The target is a heavy metal transporter from Flavobacterium.

Target sequence: MKNIILKTAMIITIIMMSNNLNAQIAKAEIRATGLTCSMCSNAINKQLKNLPEVQEVDTDLNTNTFIVTLKEGNTINPNVFKESVEKAGFFIGSLILTTNSENVLNDKSFVLIEDKKISTNEEVQIQILDKGYVTDKEFKKLAKKYKNIETYLSNAKDVFHIKVVN

Starting nanobody (numbered sequentially along the chain): QVQLAETGGGLVQPGGARTLSCAASESIDSLRLMGWYRQAPGKPRELVAEIYSKSLKIYGDSLKGRFTISRDNAANTVNLQMNNLAPEDTALYYCNARKLLGSLATQYWGQGTQVTVSS

Predicted structure:
Amino acid sequence: MKNIILKTAMIITIIMMSNNLNAQIAKAEIRATGLTCSMCSNAINKQLKNLPEVQEVDTDLNTNTFIVTLKEGNTINPNVFKESVEKAGFFIGSLILTTNSENVLNDKSFVLIEDKKISTNEEVQIQILDKGYVTDKEFKKLAKKYKNIETYLSNAKDVFHIKVVN
Amino acid sequence: QVQLAETGGGLVQPGGARTLSCAASESIDSLRLMGWYRQAPGKPRELVAEIYSKSLKIYGDSLKGRFTISRDNAANTVNLQMNNLAPEDTALYYCNARKLLGSLATQYWGQGTQVTVSS
């Protein structure tokens, strides 16, 4: 009986470690709002490039879009993107993350709030819908639509409500 | 509803070249992101190339600089020039577009065009 309990505990530990070994976020696509000039985008670029998890930032000034390539094996929390843009004096209008489908299915911090099937073992794009990750106008619409999801309305810490873009 | 139509697939010999074309049902200038993905049998779909509203282009790591994505505003197409094709490039190639309505993203896919590199 003791040996069975020890083997079961070891299996559970290995499973939990395997879930933590998945690539978390490969790429982030950030559209910023509040920009009125091209030089203003340099502040956002600098904030993003200073993040230790970031490999590269590519900027499209015509759409105020920042394409953030993340280092392999990173454990970045998505709130860092919101904090970086806000430190530069601006706001996120949309945040789209490229990650694998296993990360979306297994990471409890992601809550899928739209009915969409996710295929296993493939790359997916997800959009974060929480307050501060969409415009205030859009959040007001979403809050009415999802009024029965308590974690969404309460802005629960370390929970990200998502839809699949794929 | 954006509709995407791929053309240019087919059989090609190793070392050969192909241009894939994706026609969109609305102006490509109004689409935020367009790109090409591919899926070989038994493999996950992977990014080949994407192009944003200006000349910003991003390529998948496995392409070794052999592929070029471009916009053709006159034809309203996004094109993929593929050079020095090898058997590992055999796949179904899909066109993709992403459009923002306010803050929300919507994504559209073509039905795909097959490229087969025979040796």

All structures and effects on binding here come from computation, and none has been tested experimentally.

R32F/S103D/L104I: predicted binding improves greatly over the starting design. In CDR1, Arg32 only grazes the target, whereas Phe32 rests against its Glu29, Thr63 and Thr65. In CDR3, Asp103 keeps the serine's hydrogen bonds to target Thr135 and Gln127 and adds a salt bridge with Arg31, though it lies near the like-charged Glu138. Ile104 extends the leucine's packing from target Glu138 to Leu142 and Lys163. Binder Ser53 also gains a hydrogen bond to target Asn62. Any of these could contribute, and the triple mutant becomes the incumbent.

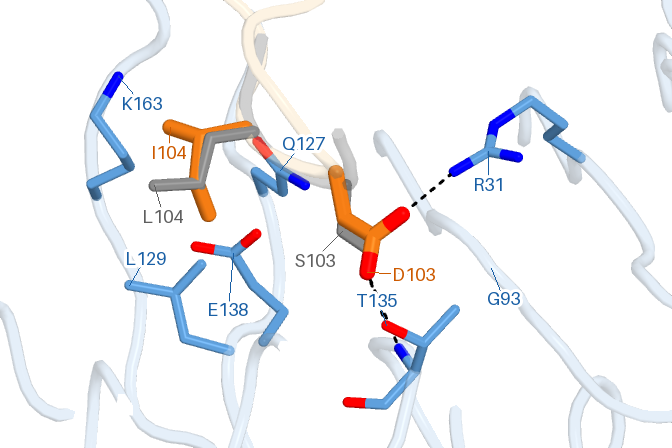
S103D and L104I near target Arg31, Gln127, Thr135, Glu138 and Lys163, with old side chains gray, new ones orange and target residues blue. Only one of the repeated predictions is pictured each time, with dashes for its possible hydrogen bonds; the discussion ignores those that don't recur across predictions.

Here's what Y52I/I58V/G102N does to this binder: it sharply lowers predicted affinity, and no reliable pose emerges. In the incumbent's CDR2, Tyr52 hydrogen-bonds to target Glu29 and packs against Asp60 and Ile67, while Ile58 touches target Asp58. Isoleucine lacks tyrosine's ring and hydroxyl, and valine shortens the reach at 58. Asn102 replaces a flexible CDR3 glycine that has little contact. Which change matters most is unresolved, and none is kept.

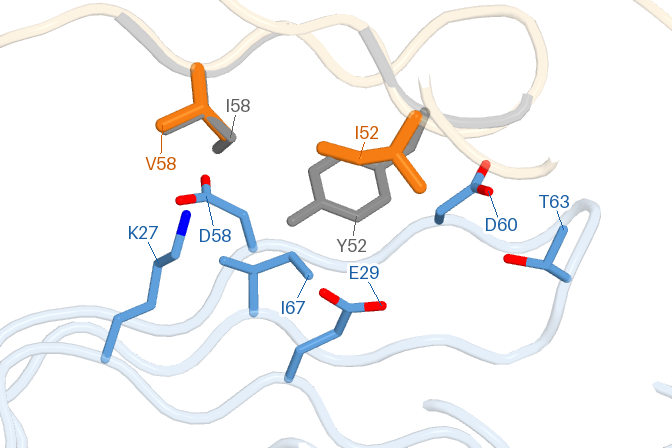
Y52I and I58V laid onto the incumbent's pose, near target Glu29, Asp58, Asp60 and Ile67.

The binder is altered by R98F. Its modeled grip on the target is thereby greatly loosened, leaving no dependable pose. Arg98 in CDR3 forms a salt bridge with target Glu29 and leans on Ile96. A phenyl ring could offer packing but cannot pair with a carboxylate, so this site probably needs arginine's charge, its flexible reach, or both. Arg98 stays.

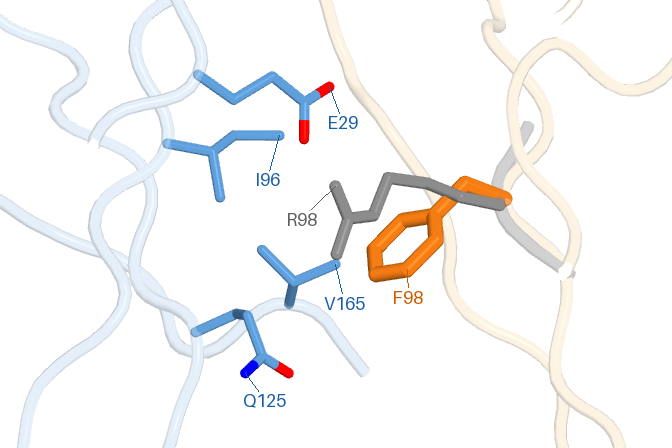
R98F laid onto the incumbent's pose, with target Glu29, Ile96, Gln125 and Val165.

F32V/I104G/T106S: predicted binding deteriorates steeply versus the incumbent, and the model cannot place the mutant with confidence. Valine shrinks the CDR1 side chain lying on target Glu29, Thr63 and Thr65, and glycine removes the CDR3 one lying on Glu138, Leu142 and Lys163. Binder Thr106 only brushes target Val165 and Asn166. Thinning both packing sites is a plausible cause, and the mutant is dropped.

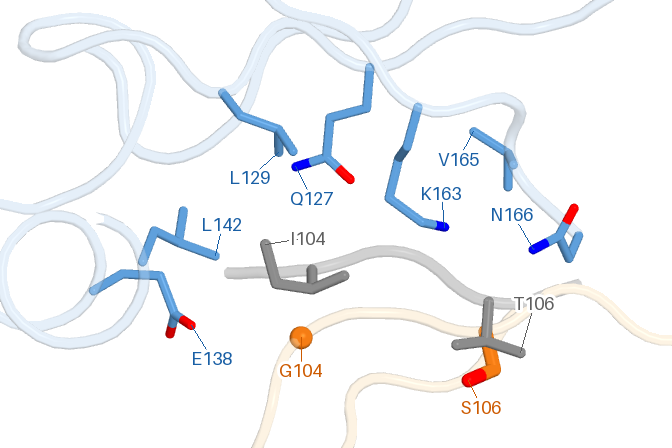
I104G and T106S laid onto the incumbent's pose, near target Glu138, Leu142, Lys163, Val165 and Asn166.

Here's what L33K does to this binder: it raises predicted affinity. Leu33 in CDR1 scarcely reaches target Glu29, but lysine forms a salt bridge with it. Binder Tyr37 and Arg98 also pick up hydrogen bonds to target Gln125. Another positive charge at Glu29 apparently outweighs the repulsion from the target's nearby Lys27. This mutant is the new incumbent.

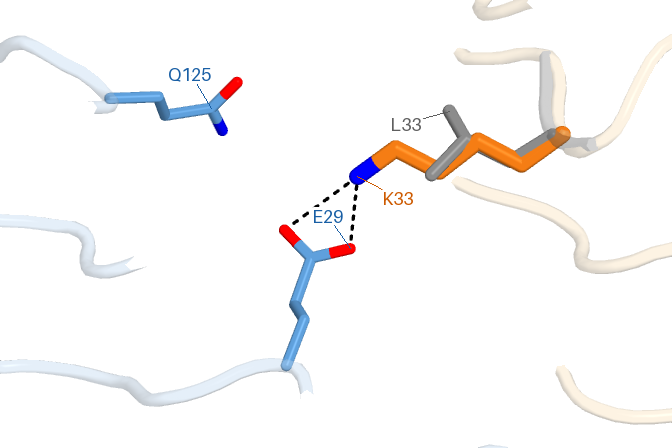
L33K with target Glu29 and Gln125.

The binder is altered by I58F/L101T/A105Q. Its grip on the target is predicted to tighten. The larger Phe58 in CDR2 covers target Ile67 as well as Asp58. In CDR3, Gln105 adds a hydrogen bond to target Ser94 and keeps alanine's packing on Ile96 and backbone bonds to Gln127 and Lys163, while giving up Val165. Thr101, like the leucine before it, hardly meets target Glu138. Hydrogen bonds from binder Tyr37 to target Gln125 and from binder Gln107 to the target's Val165 backbone disappear. The contacts point to positions 58 and 105 without separating them, and all three mutations carry forward.

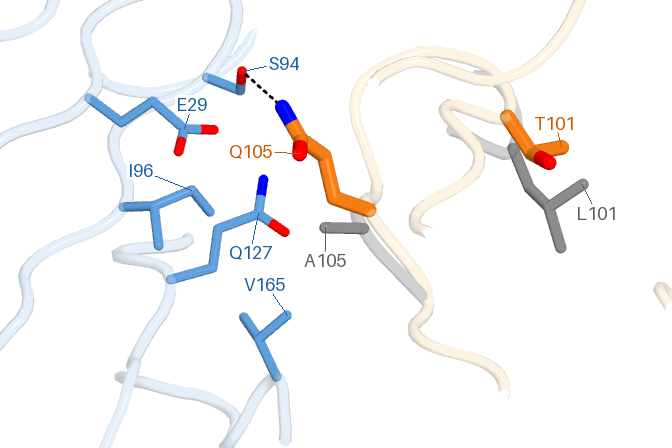
A105Q and L101T, with target Glu29, Ser94, Ile96, Gln127 and Val165.

E50D/Y52N/D103P: computed binding falls far below the incumbent's, with no trustworthy pose. In CDR2, aspartate shortens the Glu50 side chain that pairs with target Lys27, and asparagine removes the Tyr52 ring. In CDR3, proline has neither Asp103's charge for target Arg31 nor a backbone NH to donate. Several anchors are disturbed at once, and the incumbent stands.

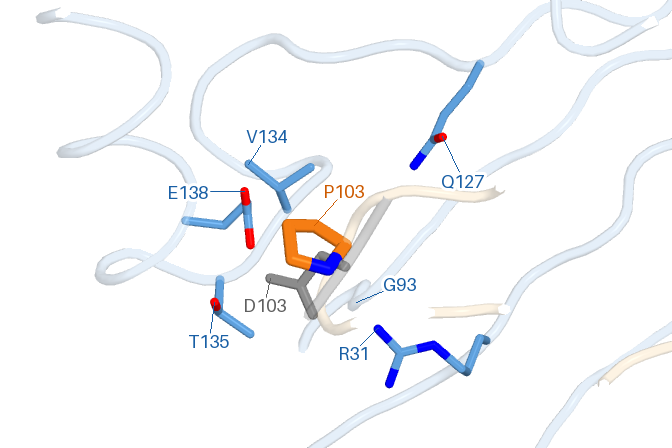
D103P laid onto the incumbent's pose, near target Arg31, Gln127, Thr135 and Glu138.

Here's what F58D/R98E/D103E does to this binder: it cuts predicted affinity severely and leaves the pose uncertain. On the incumbent's geometry, binder Asp58 would face the target's own Asp58, and Glu98 would face target Glu29, turning a salt bridge into likely repulsion. Glu103 retains the charge but may be too long for the aspartate's hydrogen bonds around target Thr135. This mutant cannot judge that subtler change alone, and is discarded.

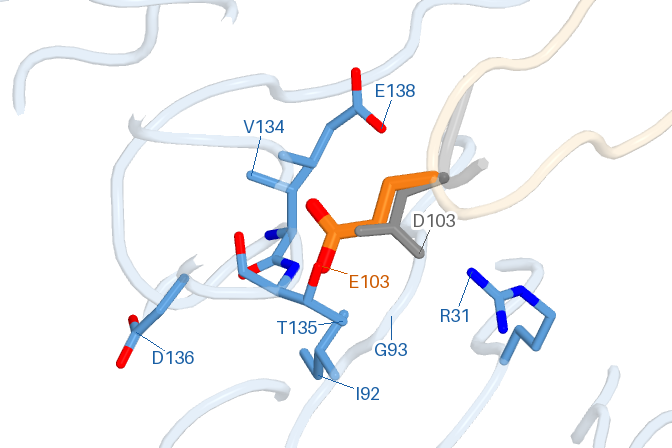
D103E laid onto the incumbent's pose, near target Arg31, Val134, Thr135, Asp136 and Glu138.

The binder is altered by R98L/L100I/Q105A, all in CDR3. Its modeled grip is thereby loosened. Leu98 packs on target Ile96 and Val165 but forfeits arginine's salt bridge to Glu29 and hydrogen bond to Gln125. Ile100 merely skims target Arg31, on which leucine rests. Ala105 keeps the backbone bonds and regains target Val165 but loses Ser94. Binder Glu50 also ends up near the like-charged target Glu29. The added nonpolar contact seems not to repay the lost polar bonds, and the incumbent remains.

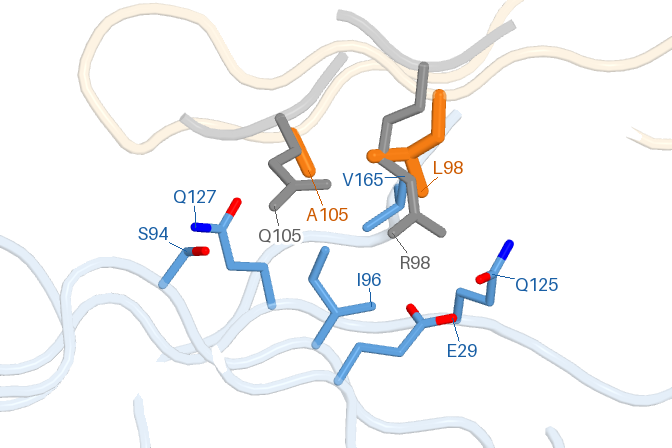
Q105A and R98L, with target Glu29, Ser94, Ile96, Gln125 and Val165.

L56H: predicted binding deteriorates versus the incumbent. Leu56 in CDR2 lies across target Asp58 and Asp60. Histidine keeps Asp60 and hydrogen-bonds to the backbone of target Thr59, but leaves Asp58. The binder's rings also rearrange their contacts, Phe32 trading target Thr65 for Arg31 and Tyr52 trading Glu29 packing for Thr65. The new hydrogen bond appears to be worth less than the original fit, so Leu56 is retained.

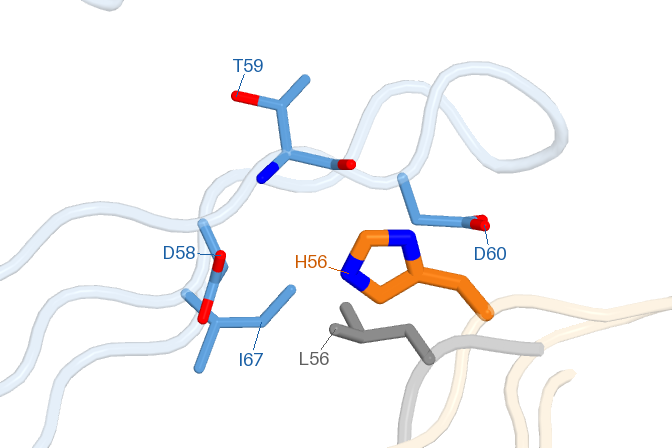
L56H with target Asp58, Thr59, Asp60 and Ile67.

Here's what S53N/T101H/I104H does to this binder: it lowers predicted affinity drastically, and no convincing pose is found. Ser53 in CDR2 lightly touches target Asp60 and Asn62, and Thr101 in CDR3 is just as marginal at Glu138, so larger residues could crowd either spot. His104 substitutes a polar ring for the aliphatic side chain against target Glu138, Leu142 and Lys163. That is the most substantial contact at risk, though its share is unknown. None is adopted.

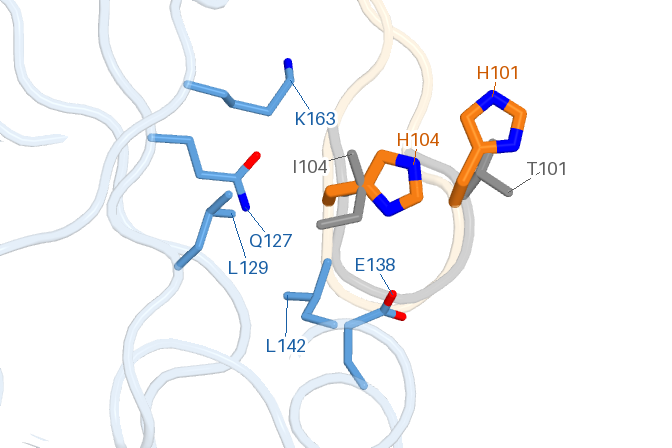
I104H and T101H laid onto the incumbent's pose, near target Glu138, Leu142 and Lys163.

The binder is altered by K54S/L100P/D103H. Its predicted grip is thereby much weakened, and the pose shifts. Ser54 in CDR2 finds a hydrogen bond to target Asp60, where lysine has no lasting contact. In CDR3, Pro100 loses most of the contact with target Arg31. His103 still packs on target Gly93 and Thr135 and keeps the backbone bond to Gln127, but lacks the Arg31 salt bridge and Thr135 hydrogen bonds. Binder Ile104 loses its packing too, suggesting that the loop has come unseated. The incumbent is unchanged.

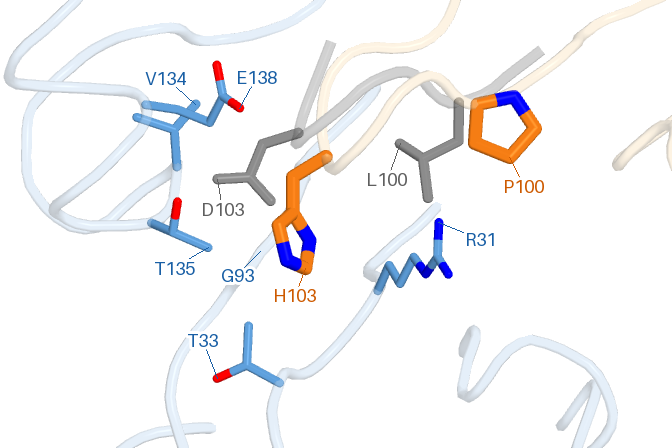
D103H and L100P, with target Arg31, Gly93, Val134, Thr135 and Glu138.

Y52L: modeled binding declines versus the incumbent. Leucine in this CDR2 position packs on target Asp60 and Thr65 but gives up tyrosine's hydrogen bond to Glu29 and its contact with Ile67. Binder Glu50 also loses its salt bridge to target Lys27 and sits near Glu29. Tyrosine thus seems to supply both a polar link and support for its neighbor, and it stays.

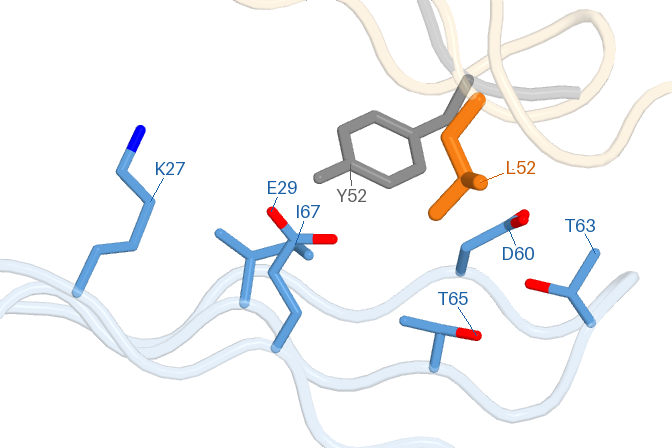
Y52L with target Lys27, Glu29, Asp60, Thr65 and Ile67.

Here's what F32L/R98L/D103G does to this binder: it greatly lowers predicted affinity, and the nanobody docks differently. In the incumbent, Phe32 rests on target Thr63 and Thr65, Arg98 pairs with Glu29, and Asp103 pairs with Arg31. None of their replacements makes a stable contact. Removing two salt bridges and a ring probably leaves too little to hold the original orientation, and the mutant is set aside.

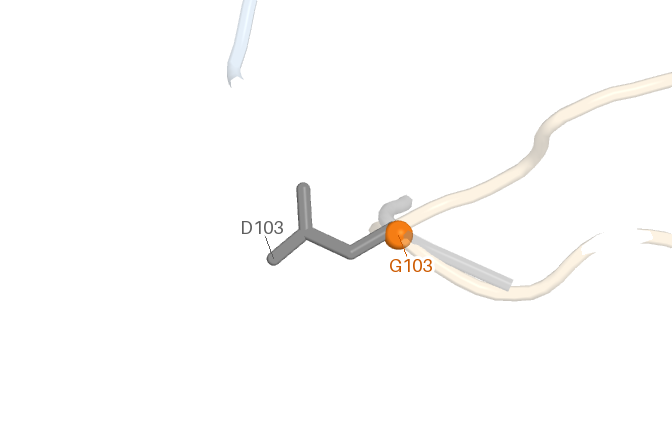
D103G with the incumbent laid onto the mutant's pose, where no target residue is close enough to draw.

The binder is altered by S53D/R98E/I104V. Its computed grip is thereby loosened a great deal, again in a different pose. Binder Asp53 grazes target Lys140 and Lys144, in place of serine's Asp60 and Asn62. Glu98 leaves target Glu29 and lands against another acid, Asp136, while Val104 has no persistent contact. Both new carboxylates would face acidic target residues in the original pose, which may explain the move. The incumbent is kept.

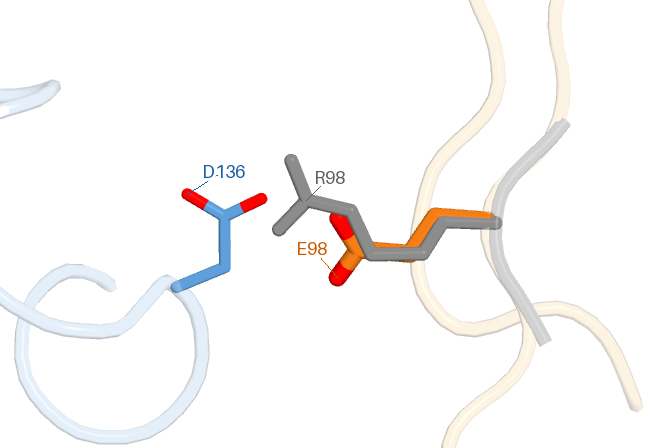
R98E with the incumbent laid onto the mutant's pose, beside target Asp136.

F58Y/R98L/L100N: predicted binding deteriorates sharply versus the incumbent, without a credible pose. Tyr58 adds a hydroxyl to the ring lying on target Asp58 and Ile67, Leu98 cannot pair with Glu29, and Asn100 puts a polar group where leucine packs on Arg31. Every mutant lacking Arg98 fares worse, but the milder loss with R98L/L100I/Q105A suggests that the accompanying mutations matter too. This mutant is not kept.

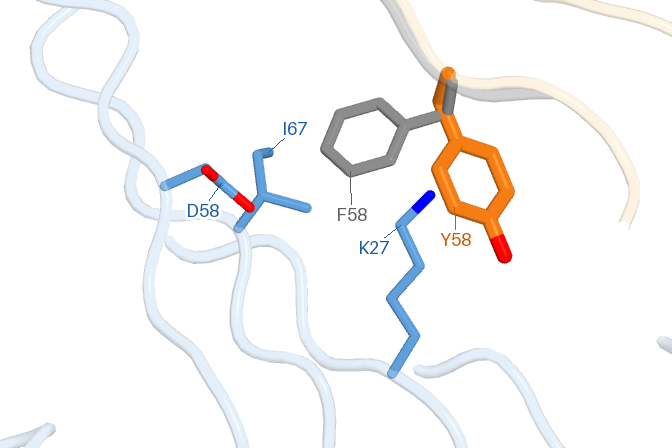
F58Y laid onto the incumbent's pose, with target Lys27, Asp58 and Ile67.

The best design overall is R32F/L33K/I58F/L101T/S103D/L104I/A105Q, which has a confidently modeled interface and is predicted to bind far better than the start.

Final sequence: QVQLAETGGGLVQPGGARTLSCAASESIDSLFKMGWYRQAPGKPRELVAEIYSKSLKFYGDSLKGRFTISRDNAANTVNLQMNNLAPEDTALYYCNARKLTGDIQTQYWGQGTQVTVSS

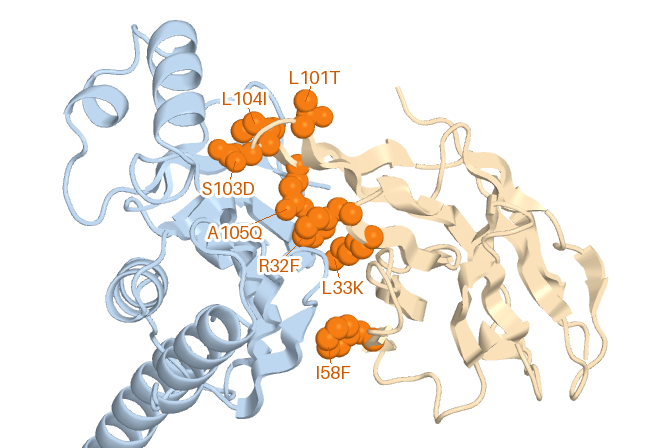
The whole final complex, with the target pale blue, the binder pale orange and the side chains that differ from the start as orange spheres.

The predictions favor a binder that complements the charges on the target's strands: Lys33 and Arg98 for target Glu29, Glu50 for Lys27, and Asp103 for Arg31. They also favor Tyr52, with its ring on target Ile67 and its hydrogen bond to Glu29, and Leu56 across target Asp58 and Asp60. Single mutations support the choices at binder positions 33, 52, 56 and 98, while the rest come from combined mutants and contacts.

Around these, the models prefer aromatic packing from Phe32 on target Thr63 and Thr65 and from Phe58 on target Asp58 and Ile67. In CDR3 they prefer aliphatic Leu100 on target Arg31 and Ile104 on Glu138, Leu142 and Lys163, along with hydrogen bonds from Asp103 to Thr135 and from Gln105 to Ser94. The backbone of that loop should stay bonded to target Gln127 and Lys163.

The predictions argue against replacing Arg98 with a nonpolar or acidic residue, shrinking Tyr52 or putting histidine at 56. Less directly, they disfavor acids facing target Asp58 or Asp60, smaller side chains at binder positions 32 and 104, and proline or glycine in place of the CDR3 residues that hold the target.